# Substitutions in an antibody Fv against a bacterial tetratricopeptide repeat protein

The site on this bacterial tetratricopeptide repeat protein poses a mixed chemical problem. Tryptophan, leucine, methionine and proline lie close to both acidic and basic side chains, so a binder must cover nonpolar surface while accommodating charges of either sign. All structures and binding outcomes described here come from computational prediction, not measurement.

Target sequence: MKKILILILTLASVQGFTEEFNASTEYSRLETLYNHEIELGHYDRAIKILLDLDEMFPGETEILFKLVDAYVKKGKAVPCWIMLSPWSAATESDILNRKKAEKLLENKDLKNHCN

Starting Fv: VH: QVQLVQSGAEVKKPGSSVKVSCKASGGSIDDYLIGWVRQAPGQGLEWVGSVFSRFDFTNYARKFQGRVTITADKSSNIAYMELTSLRFEDTAVYYCARSNNRYNIGPPTFSYYGMDVWGQGTTVTVSS VL: QSALTQPPSASGSPGQSVTISCTGTYNDIGRNNFISWYQQHAGKVPKLMIFEVSKRPSGVPDRFSGSKSGNTASLTVSGLQAEDEADYYCSSFKPREVITVFGGGTKLTVL

Backbone model:
């Protein structure tokens, strides 16, 4: 089970069942759409979906990393706020994904362009 | 242990300019968002603007747009704030501060986004 | 004309708890978890006490706590001590705009 879905289920035990069901359904819907748009190379649409996910889960490294990856694949500068944002460090995957994002920017002119 | 040391006090006339320096030691300014915050006598803290030199990024509070220029010199490890067309109400202590904004992320520090290191402040007095 | 509204003063006796509020917009406070609190003693530089709504930097006593409800963030100082007498400022960092805003400050007096 993905970390984000585990977080939603944990919150359901504390904050109210209907709200957490709506968040779980919307997360799953947006993740499915994101995967589809990435496969099709629709990076603008994928970025829009990831911004909606970031609104729901601010600071989640999985989402922030996917934003960096999508901007790089689009061939556009990564907005500075993404690298300046807090990134969660709950798992080894989180730490690794932050390091991967930093490496993606290390050897590209993209690190010199802030939106 | 990063430290920020600022230039000395300045007395200026209305209409002139001031340039305050902020030298970092114990770390590179290239690794952090450096903010400038001022405090008028008896008043609160007011954000002026910020620089992140690694990305050639600056942003300013709307109130100061057009009168302030914030720069950084990576080779000397010094950030600068220049304020032009000085007015009496610009009399304040001007601080530089590091925001721990994560370019060099380790696991325990992912959540630090406040200004955790401050310069000693530079008093700028605007009088005729 | 601070972007965030704090009471100008607060007071308590030693050992009591005092809560300082910080009210802003939905964008500055309500949906934003990058809320910090700073302590400033007279003549000193500000010190970070709370970040990310409720987290304490190393070396800050656990009697300082933060919370948020709706568009209002709160700093609670429990077990009030004489050295807690200072000015306290909230701030909000908005990552997408890369903008910092401060509250007007609260002078905490220990009676």
């Amino acid at each position: 089970m993905k970390k984000i879905l585990i977080l939603i289920l944990t919150l359901a035990s504390v904050q109210g069942f209907t709200e957490e069901f709506n968040a779980s359904t919307e997360y799953s819907r947006l993740e499915t759409l994101y995967n589809h748009e990435i496969e099709l190379g629709h990076y603008d649409r994928a970025i829009k979906i990831l911004l909606d996910l970031d609104e729901m889960f601010p600071g989640e490294t999985e989402i922030l990393f996917k934003l960096v990856d999508a901007y790089v694949k689009k061939g556009k500068a990564v907005p500075c706020w993404i690298m300046l944002s807090p990134w969660s460090a709950a798992t080894e995957s989180d730490i690794l994904n932050r390091k991967k994002a930093e490496k993606l920017l290390e050897n590209k002119d993209l690190k010199n362009h802030c939106n | 242990q990063v430290q920020l040391v600022q230039s000395g006090a300045e007395v200026k006339k209305p209409g002139s300019s001031v340039k305050v320096s902020c030298k970092a030691s114990g770390g590179s300014i290239d690794d952090y968002l450096i903010g400038w915050v001022r405090q008028a006598p008896g008043q609160g803290l007011e954000w002026v603007g910020s620089v992140f030199s690694r990305f050639d990024f600056t942003n300013y509070a709307r109130k100061f747009q057009g009168r302030v220029t914030i720069t950084a010199d990576k080779s000397s490890n010094i950030a600068y704030m220049e304020l032009t067309s000085l007015r009496f109400e610009d009399t304040a202590v001007y601080y530089c501060a590091r925001s721990n904004n994560r370019y060099n992320i380790g696991p325990p520090t992912f959540s630090y986004y406040g200004m955790d290191v401050w310069g000693q402040g530079t008093t700028v007095t605007v009088s005729s | 004309q601070s972007a965030l509204t704090q009471p100008p003063s607060a007071s308590g006796s030693p050992g009591q708890s005092v809560t300082i509020s910080c009210t802003g917009t939905y964008n500055d406070i309500g949906r934003n978890n990058f809320i910090s609190w700073y302590q400033q003693h007279a003549g000193k530089v500000p010190k970070l006490m709370i970040f990310e709504v409720s987290k304490r930097p190393s070396g800050v006593p656990d009697r300082f706590s933060g919370s948020k409800s709706g568009n209002t963030a709160s700093l609670t100082v429990s077990g009030l001590q004489a050295e807690d007498e200072a000015d306290y400022y909230c701030s909000s960092f908005k990552p997408r705009e890369v903008i910092t805003v401060f509250g007007g400050g609260t002078k905490l007096t220990v009676l």

Binder residues are labelled HC (heavy chain) or LC (light chain), and unlabelled residues belong to the target. Numbering is sequential along each chain and follows no antibody scheme. Each variant is built on and compared with the reference, the best design up to that point. The starting Fv has no reliably predicted binding mode.

## HC R102G

On evaluation, HC R102G is predicted to bind far more strongly than the starting Fv. The complex now adopts a defined pose, in which the glycine, in CDR-H3, forms a backbone hydrogen bond to target R98. The original arginine may have crowded this region or repelled the like charge of R98. The variant becomes the reference.

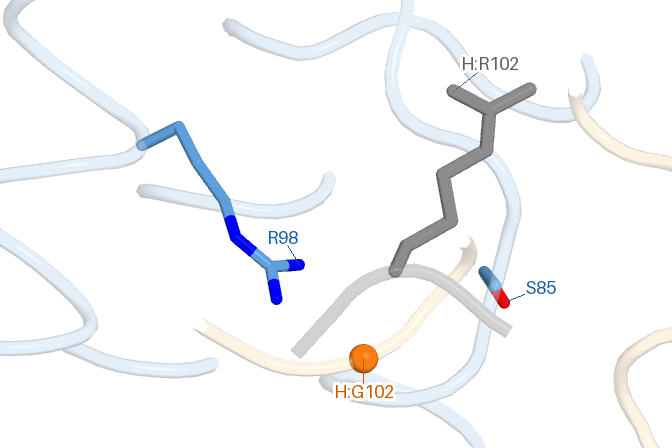
HC R102G near target S85 and R98, with the old side chain in gray, the new in orange and target residues in blue. Dashes in these pictures mark polar contacts in a single prediction; the text goes by what most predictions agree on, which may be fewer bonds.

## HC N101V

In a word, the prediction for HC N101V is worse, and by a wide margin. The CDR-H3 asparagine hydrogen-bonds to the backbone of target L84, whereas with valine no dependable pose emerges. A nonpolar side chain cannot supply that bond, which plausibly helps to position the loop. The asparagine stays.

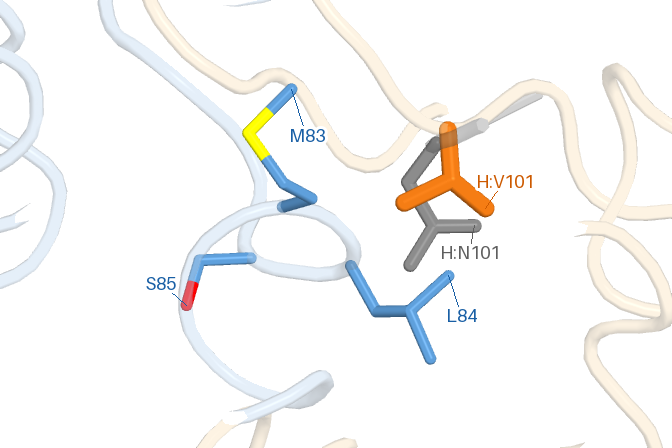
HC N101V, overlaid on the earlier pose, beside target M83, L84 and S85.

## HC I105E + LC F34V

Predicted binding by HC I105E + LC F34V trails far behind that of the reference. HC I105 grazes target R98, but the glutamate finds no stable partner despite its complementary charge. In CDR-L1, LC F34 rests against P58 and P86, while valine reaches only P86.

The pose moves, bringing HC F110 against W87 and R98 but breaking the HC N101 hydrogen bond and the contacts of HC Y113 and LC F93 with P86. The substitutions cannot be judged separately, and neither is kept.

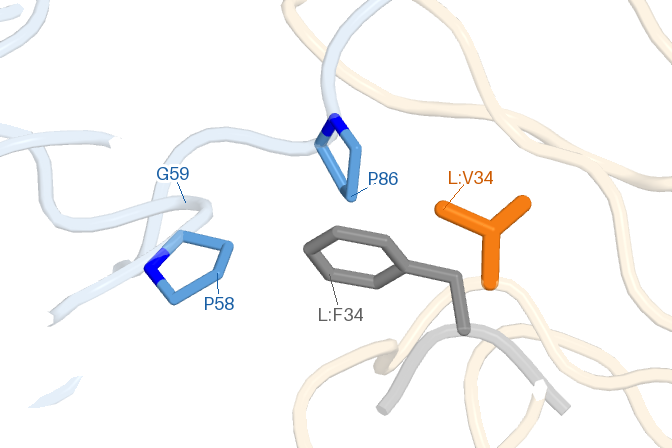
LC F34V with target P58, G59 and P86.

## HC N101L + HC Y103F

For HC N101L + HC Y103F, the computed strength of binding falls sharply. In the reference, HC N101 bonds to the L84 backbone and HC Y103 lies against M83 and E102, but the variant cannot be placed with confidence. The result resembles that of HC N101V, suggesting that loss of the amide could suffice, although the missing tyrosine hydroxyl may contribute. Both are discarded.

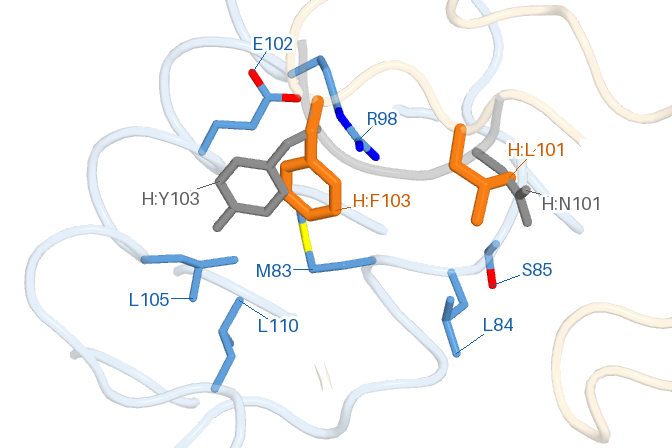
HC N101L + HC Y103F among target residues including M83, L84, R98 and E102.

## LC F34Y + LC P95L

In LC F34Y + LC P95L, predicted recognition of the target is better. In CDR-L3, the proline contacts S85 and P86, whereas leucine lies against W81, L84 and S85, a largely nonpolar patch suited to an aliphatic side chain. LC Y34 only brushes P86, where phenylalanine met both P58 and P86.

As the pose adjusts, HC N101 settles against L84, and HC Y103 contacts R98 and hydrogen-bonds to E102. Contacts of HC F57 with L84, HC P108 with target I95 and HC Y113 with P86 disappear. The leucine is a plausible source of the gain, but this comparison does not isolate it. Both substitutions enter the reference.

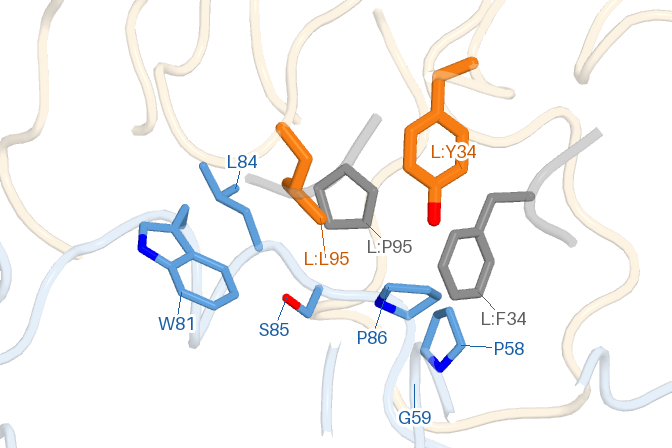
LC F34Y + LC P95L with target P58, W81, L84, S85 and P86.

## LC L95A

LC L95A is predicted to bind more weakly than the reference. Alanine only skims W81, S85 and P86 and no longer reaches L84. The pose changes, removing the HC N101 contact with L84 and the HC Y103 bond to E102. New interactions, including a bond from LC Y34 to the G59 backbone, evidently do not compensate. This single substitution suggests that the bulk of leucine matters, and leucine remains.

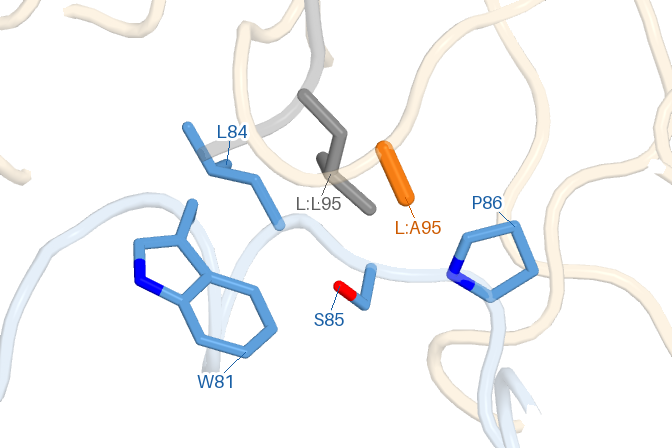
LC L95A facing target W81, L84, S85 and P86.

## LC R31P

The predicted effect of LC R31P is best summarized as neutral. The CDR-L1 arginine forms a salt bridge with E55, which proline merely rests against. Meanwhile, LC Y26 gains a hydrogen bond to E55, LC N32 gains one to D54, and LC Y34 closes on P86. These interactions may offset the lost ion pair. The reference is unchanged.

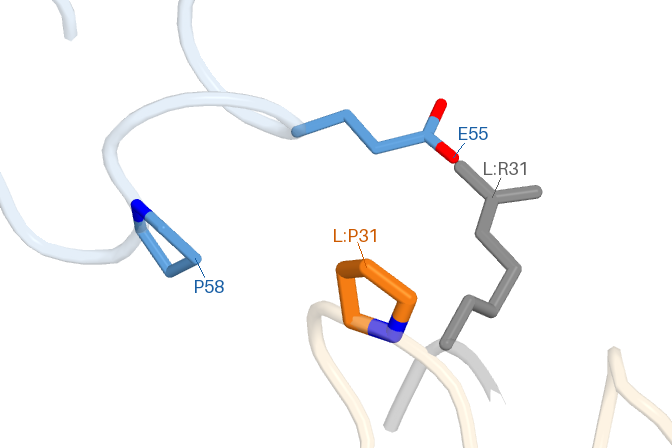
LC R31P near target E55 and P58, with the old binder overlaid on the new pose.

## HC G102N + HC I105L

Modelled binding by HC G102N + HC I105L resembles that of the reference. HC G102, by now only lightly touching W87 and R98, gives way to an asparagine that contacts P86. Leucine meets R98 more fully than isoleucine does. The added contact brings no evident benefit, and neither substitution is adopted.

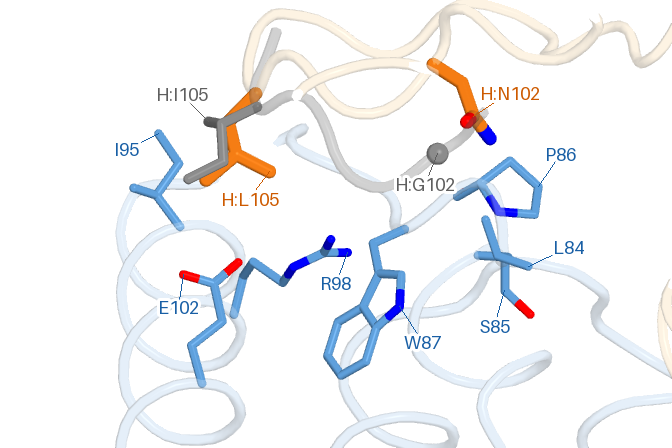
HC G102N + HC I105L near target P86, W87 and R98.

## HC I105K + LC L95S

For HC I105K + LC L95S, expected binding strength drops steeply. Lysine loses the light contact of isoleucine with R98, and the small, polar serine only grazes W81 and S85. As with LC L95A, the pose shifts and gives up the HC N101 contact with L84 and the HC Y103 bond to E102. The larger penalty here could reflect the polarity of serine, repulsion between lysine and R98, or both. The pair is dropped.

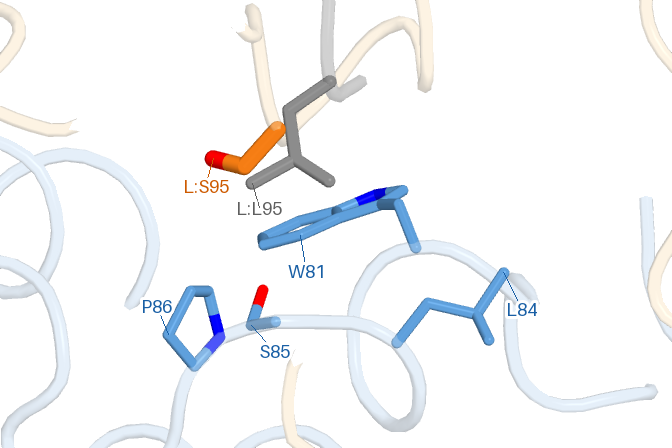
LC L95S opposite target W81, L84, S85 and P86.

## HC F57L + HC S99D

In HC F57L + HC S99D, computed recognition is poorer. In CDR-H2, the phenylalanine contacts C80 and N115, while leucine contacts C80 and C114. HC position 99 makes no lasting target contact as either serine or aspartate. The altered pose adds a backbone hydrogen bond from HC N104 to R98, but separates HC N101 from L84 and HC Y103 from R98. Either the lost ring or an indirect effect of the new charge on CDR-H3 could be responsible. Neither is retained.

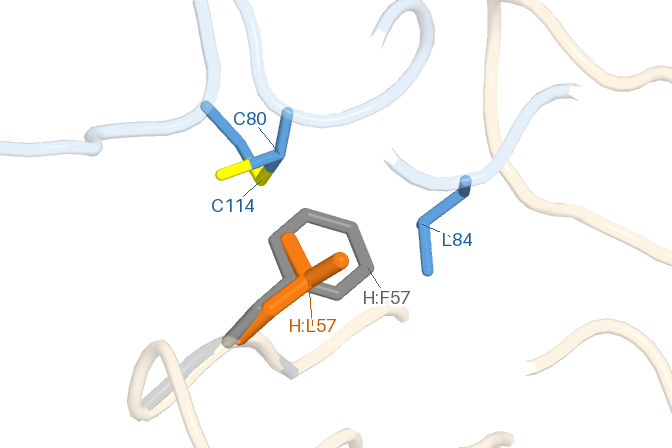
HC F57L near target C80, L84 and C114, with the old binder overlaid on the new pose.

## LC L95Y

Evaluation of LC L95Y predicts weaker binding than the reference. Tyrosine keeps the W81 contact and reaches D54, forming a hydrogen bond, but leaves L84 and S85. In the shifted pose, HC F55 and HC F57 meet L84, while HC N101 leaves it and HC F55 leaves target L105. Together with the alanine result, this suggests that shape matters here as well as size. Leucine is kept.

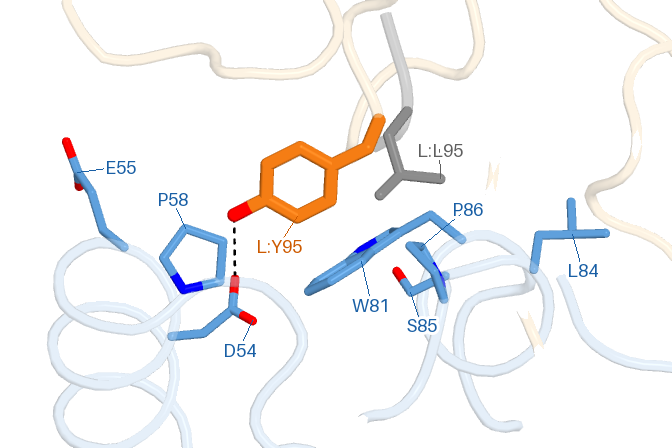
LC L95Y with target D54, W81, L84 and S85.

## HC Y103D

In a word, HC Y103D is predicted to be neutral. The tyrosine lies against M83, R98 and E102 and hydrogen-bonds to E102, whereas aspartate makes no persistent contact. The pose also moves, and HC N101 loses its contact with L84. The contacts do not explain why these losses are tolerated. The reference stands.

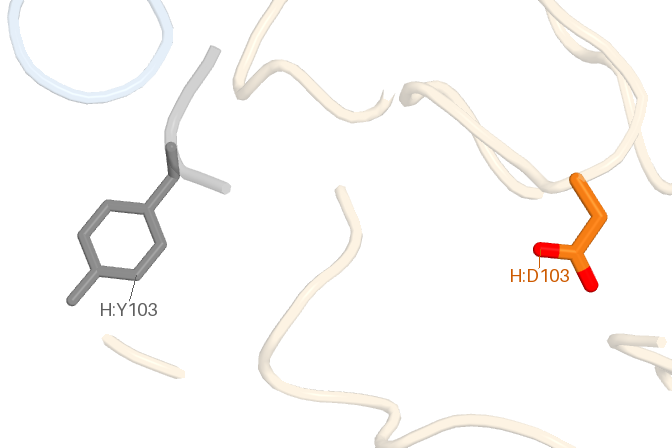
HC Y103D, with the old binder overlaid on the new pose and no target residue near enough to draw.

## HC Y113S + LC L95Q

Predicted binding by HC Y113S + LC L95Q falls short of the reference. The CDR-H3 tyrosine hydrogen-bonds to the L84 backbone, while serine only brushes P86. Glutamine keeps contact with W81 and S85 and bonds to S85, but no longer covers L84. The pose shifts, and HC N101 leaves L84 as HC F57 moves onto it. Both substitutions remove an interaction with L84, so either may account for the decline. Neither is carried forward.

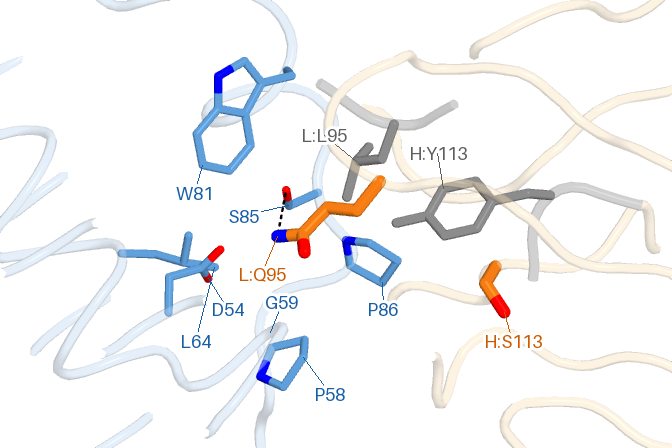
HC Y113S + LC L95Q near target W81, S85 and P86.

## HC G102I + HC Y112I

For HC G102I + HC Y112I, the modelled strength of binding persists. HC I102 has no consistent partner, losing the faint contacts of glycine with W87 and R98. HC Y112 rests on P86, whereas its replacement just reaches L84, and the HC N101 contact with L84 lapses. The tyrosine ring appears dispensable in this combination, but the reference is unchanged.

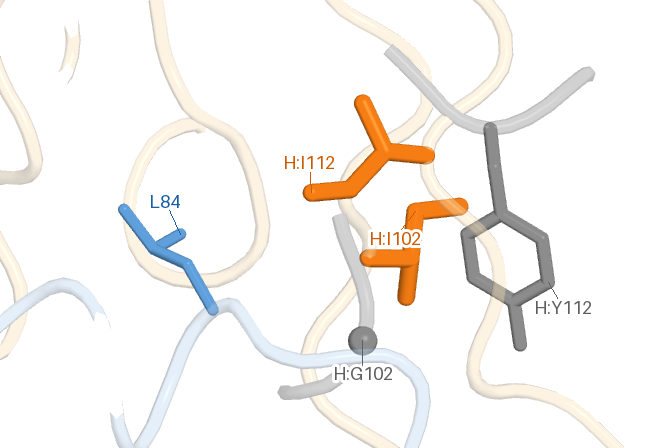
HC G102I + HC Y112I near target L84, with the old binder overlaid on the new pose.

## HC G102V + LC T100S

In HC G102V + LC T100S, predicted recognition remains intact. Valine does not hold the light contacts of glycine, LC position 100 in CDR-L3 has no steady partner before or after, and HC N101 again leaves L84. Asparagine, isoleucine and valine are all tolerated at HC 102 in their respective pairs, so the early gain probably owes more to removing arginine than to introducing glycine. Neither substitution is adopted.

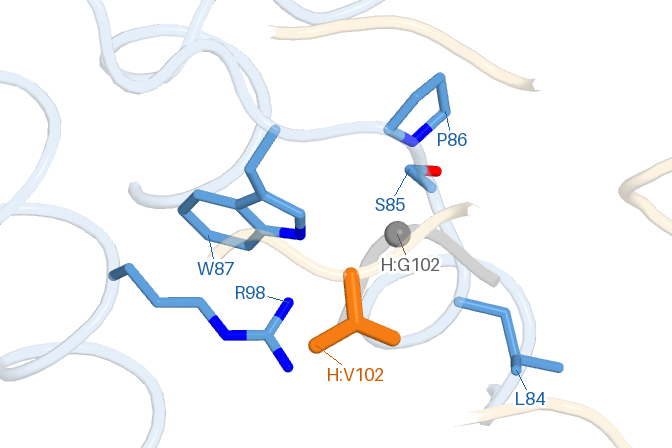
HC G102V beside target P86, W87 and R98.

## LC R96V

LC R96V is predicted to bind far more weakly than the reference. This CDR-L3 arginine forms a salt bridge with D54, hydrogen-bonds to the L51 backbone and lies along L51 and W81. Valine preserves only the W81 contact. Arginine seems to suit this position because its long stem covers nonpolar surface while its charged tip reaches polar partners. It is retained.

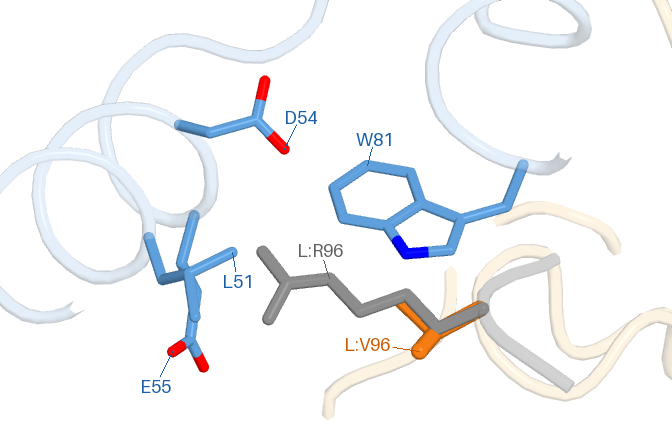
LC R96V with target L51, D54, E55 and W81.

## The resulting design

The best design carries HC R102G + LC F34Y + LC P95L. It has a confidently modelled interface and is predicted to bind far better than the starting Fv.

Final Fv: VH: QVQLVQSGAEVKKPGSSVKVSCKASGGSIDDYLIGWVRQAPGQGLEWVGSVFSRFDFTNYARKFQGRVTITADKSSNIAYMELTSLRFEDTAVYYCARSNNGYNIGPPTFSYYGMDVWGQGTTVTVSS VL: QSALTQPPSASGSPGQSVTISCTGTYNDIGRNNYISWYQQHAGKVPKLMIFEVSKRPSGVPDRFSGSKSGNTASLTVSGLQAEDEADYYCSSFKLREVITVFGGGTKLTVL

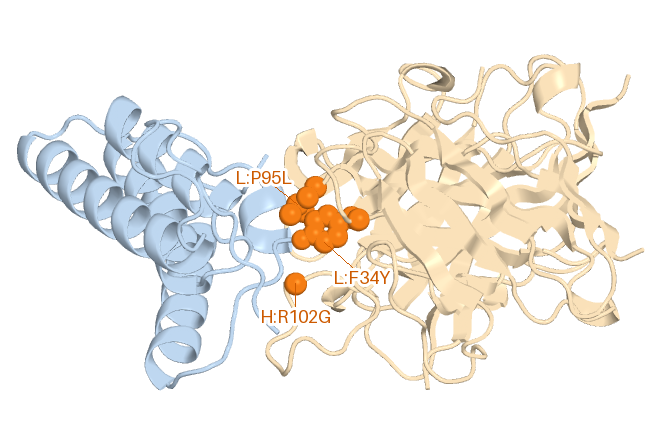
The whole complex, with the target in pale blue, the binder in pale orange and side chains that differ from the start as orange spheres.

## What the predictions favor at this site

The predictions favor nonpolar coverage of target W81 and L84, supported by well-placed polar groups. Leucine is preferred at LC 95, where both alanine and tyrosine do worse. LC V98 shares this patch, and HC F52, HC F55 and HC F57 extend the coverage across C80, M83, L84 and L105, although their individual contributions are untested.

The clearest polar preferences are arginine at LC 96, facing D54 and the L51 backbone, and asparagine at HC 101, beside L84. The bond from HC Y113 to the L84 backbone may also matter. By contrast, the LC R31 salt bridge and the HC Y103 contacts can each be lost without predicted cost.

Near target R98, the predictions favor an uncharged residue at HC 102. They argue against arginine there, aliphatic replacements for HC N101 and shortening LC R96 to valine. Charges at HC 105 and small or polar residues at LC 95 also warrant caution, though much of that evidence comes from paired substitutions.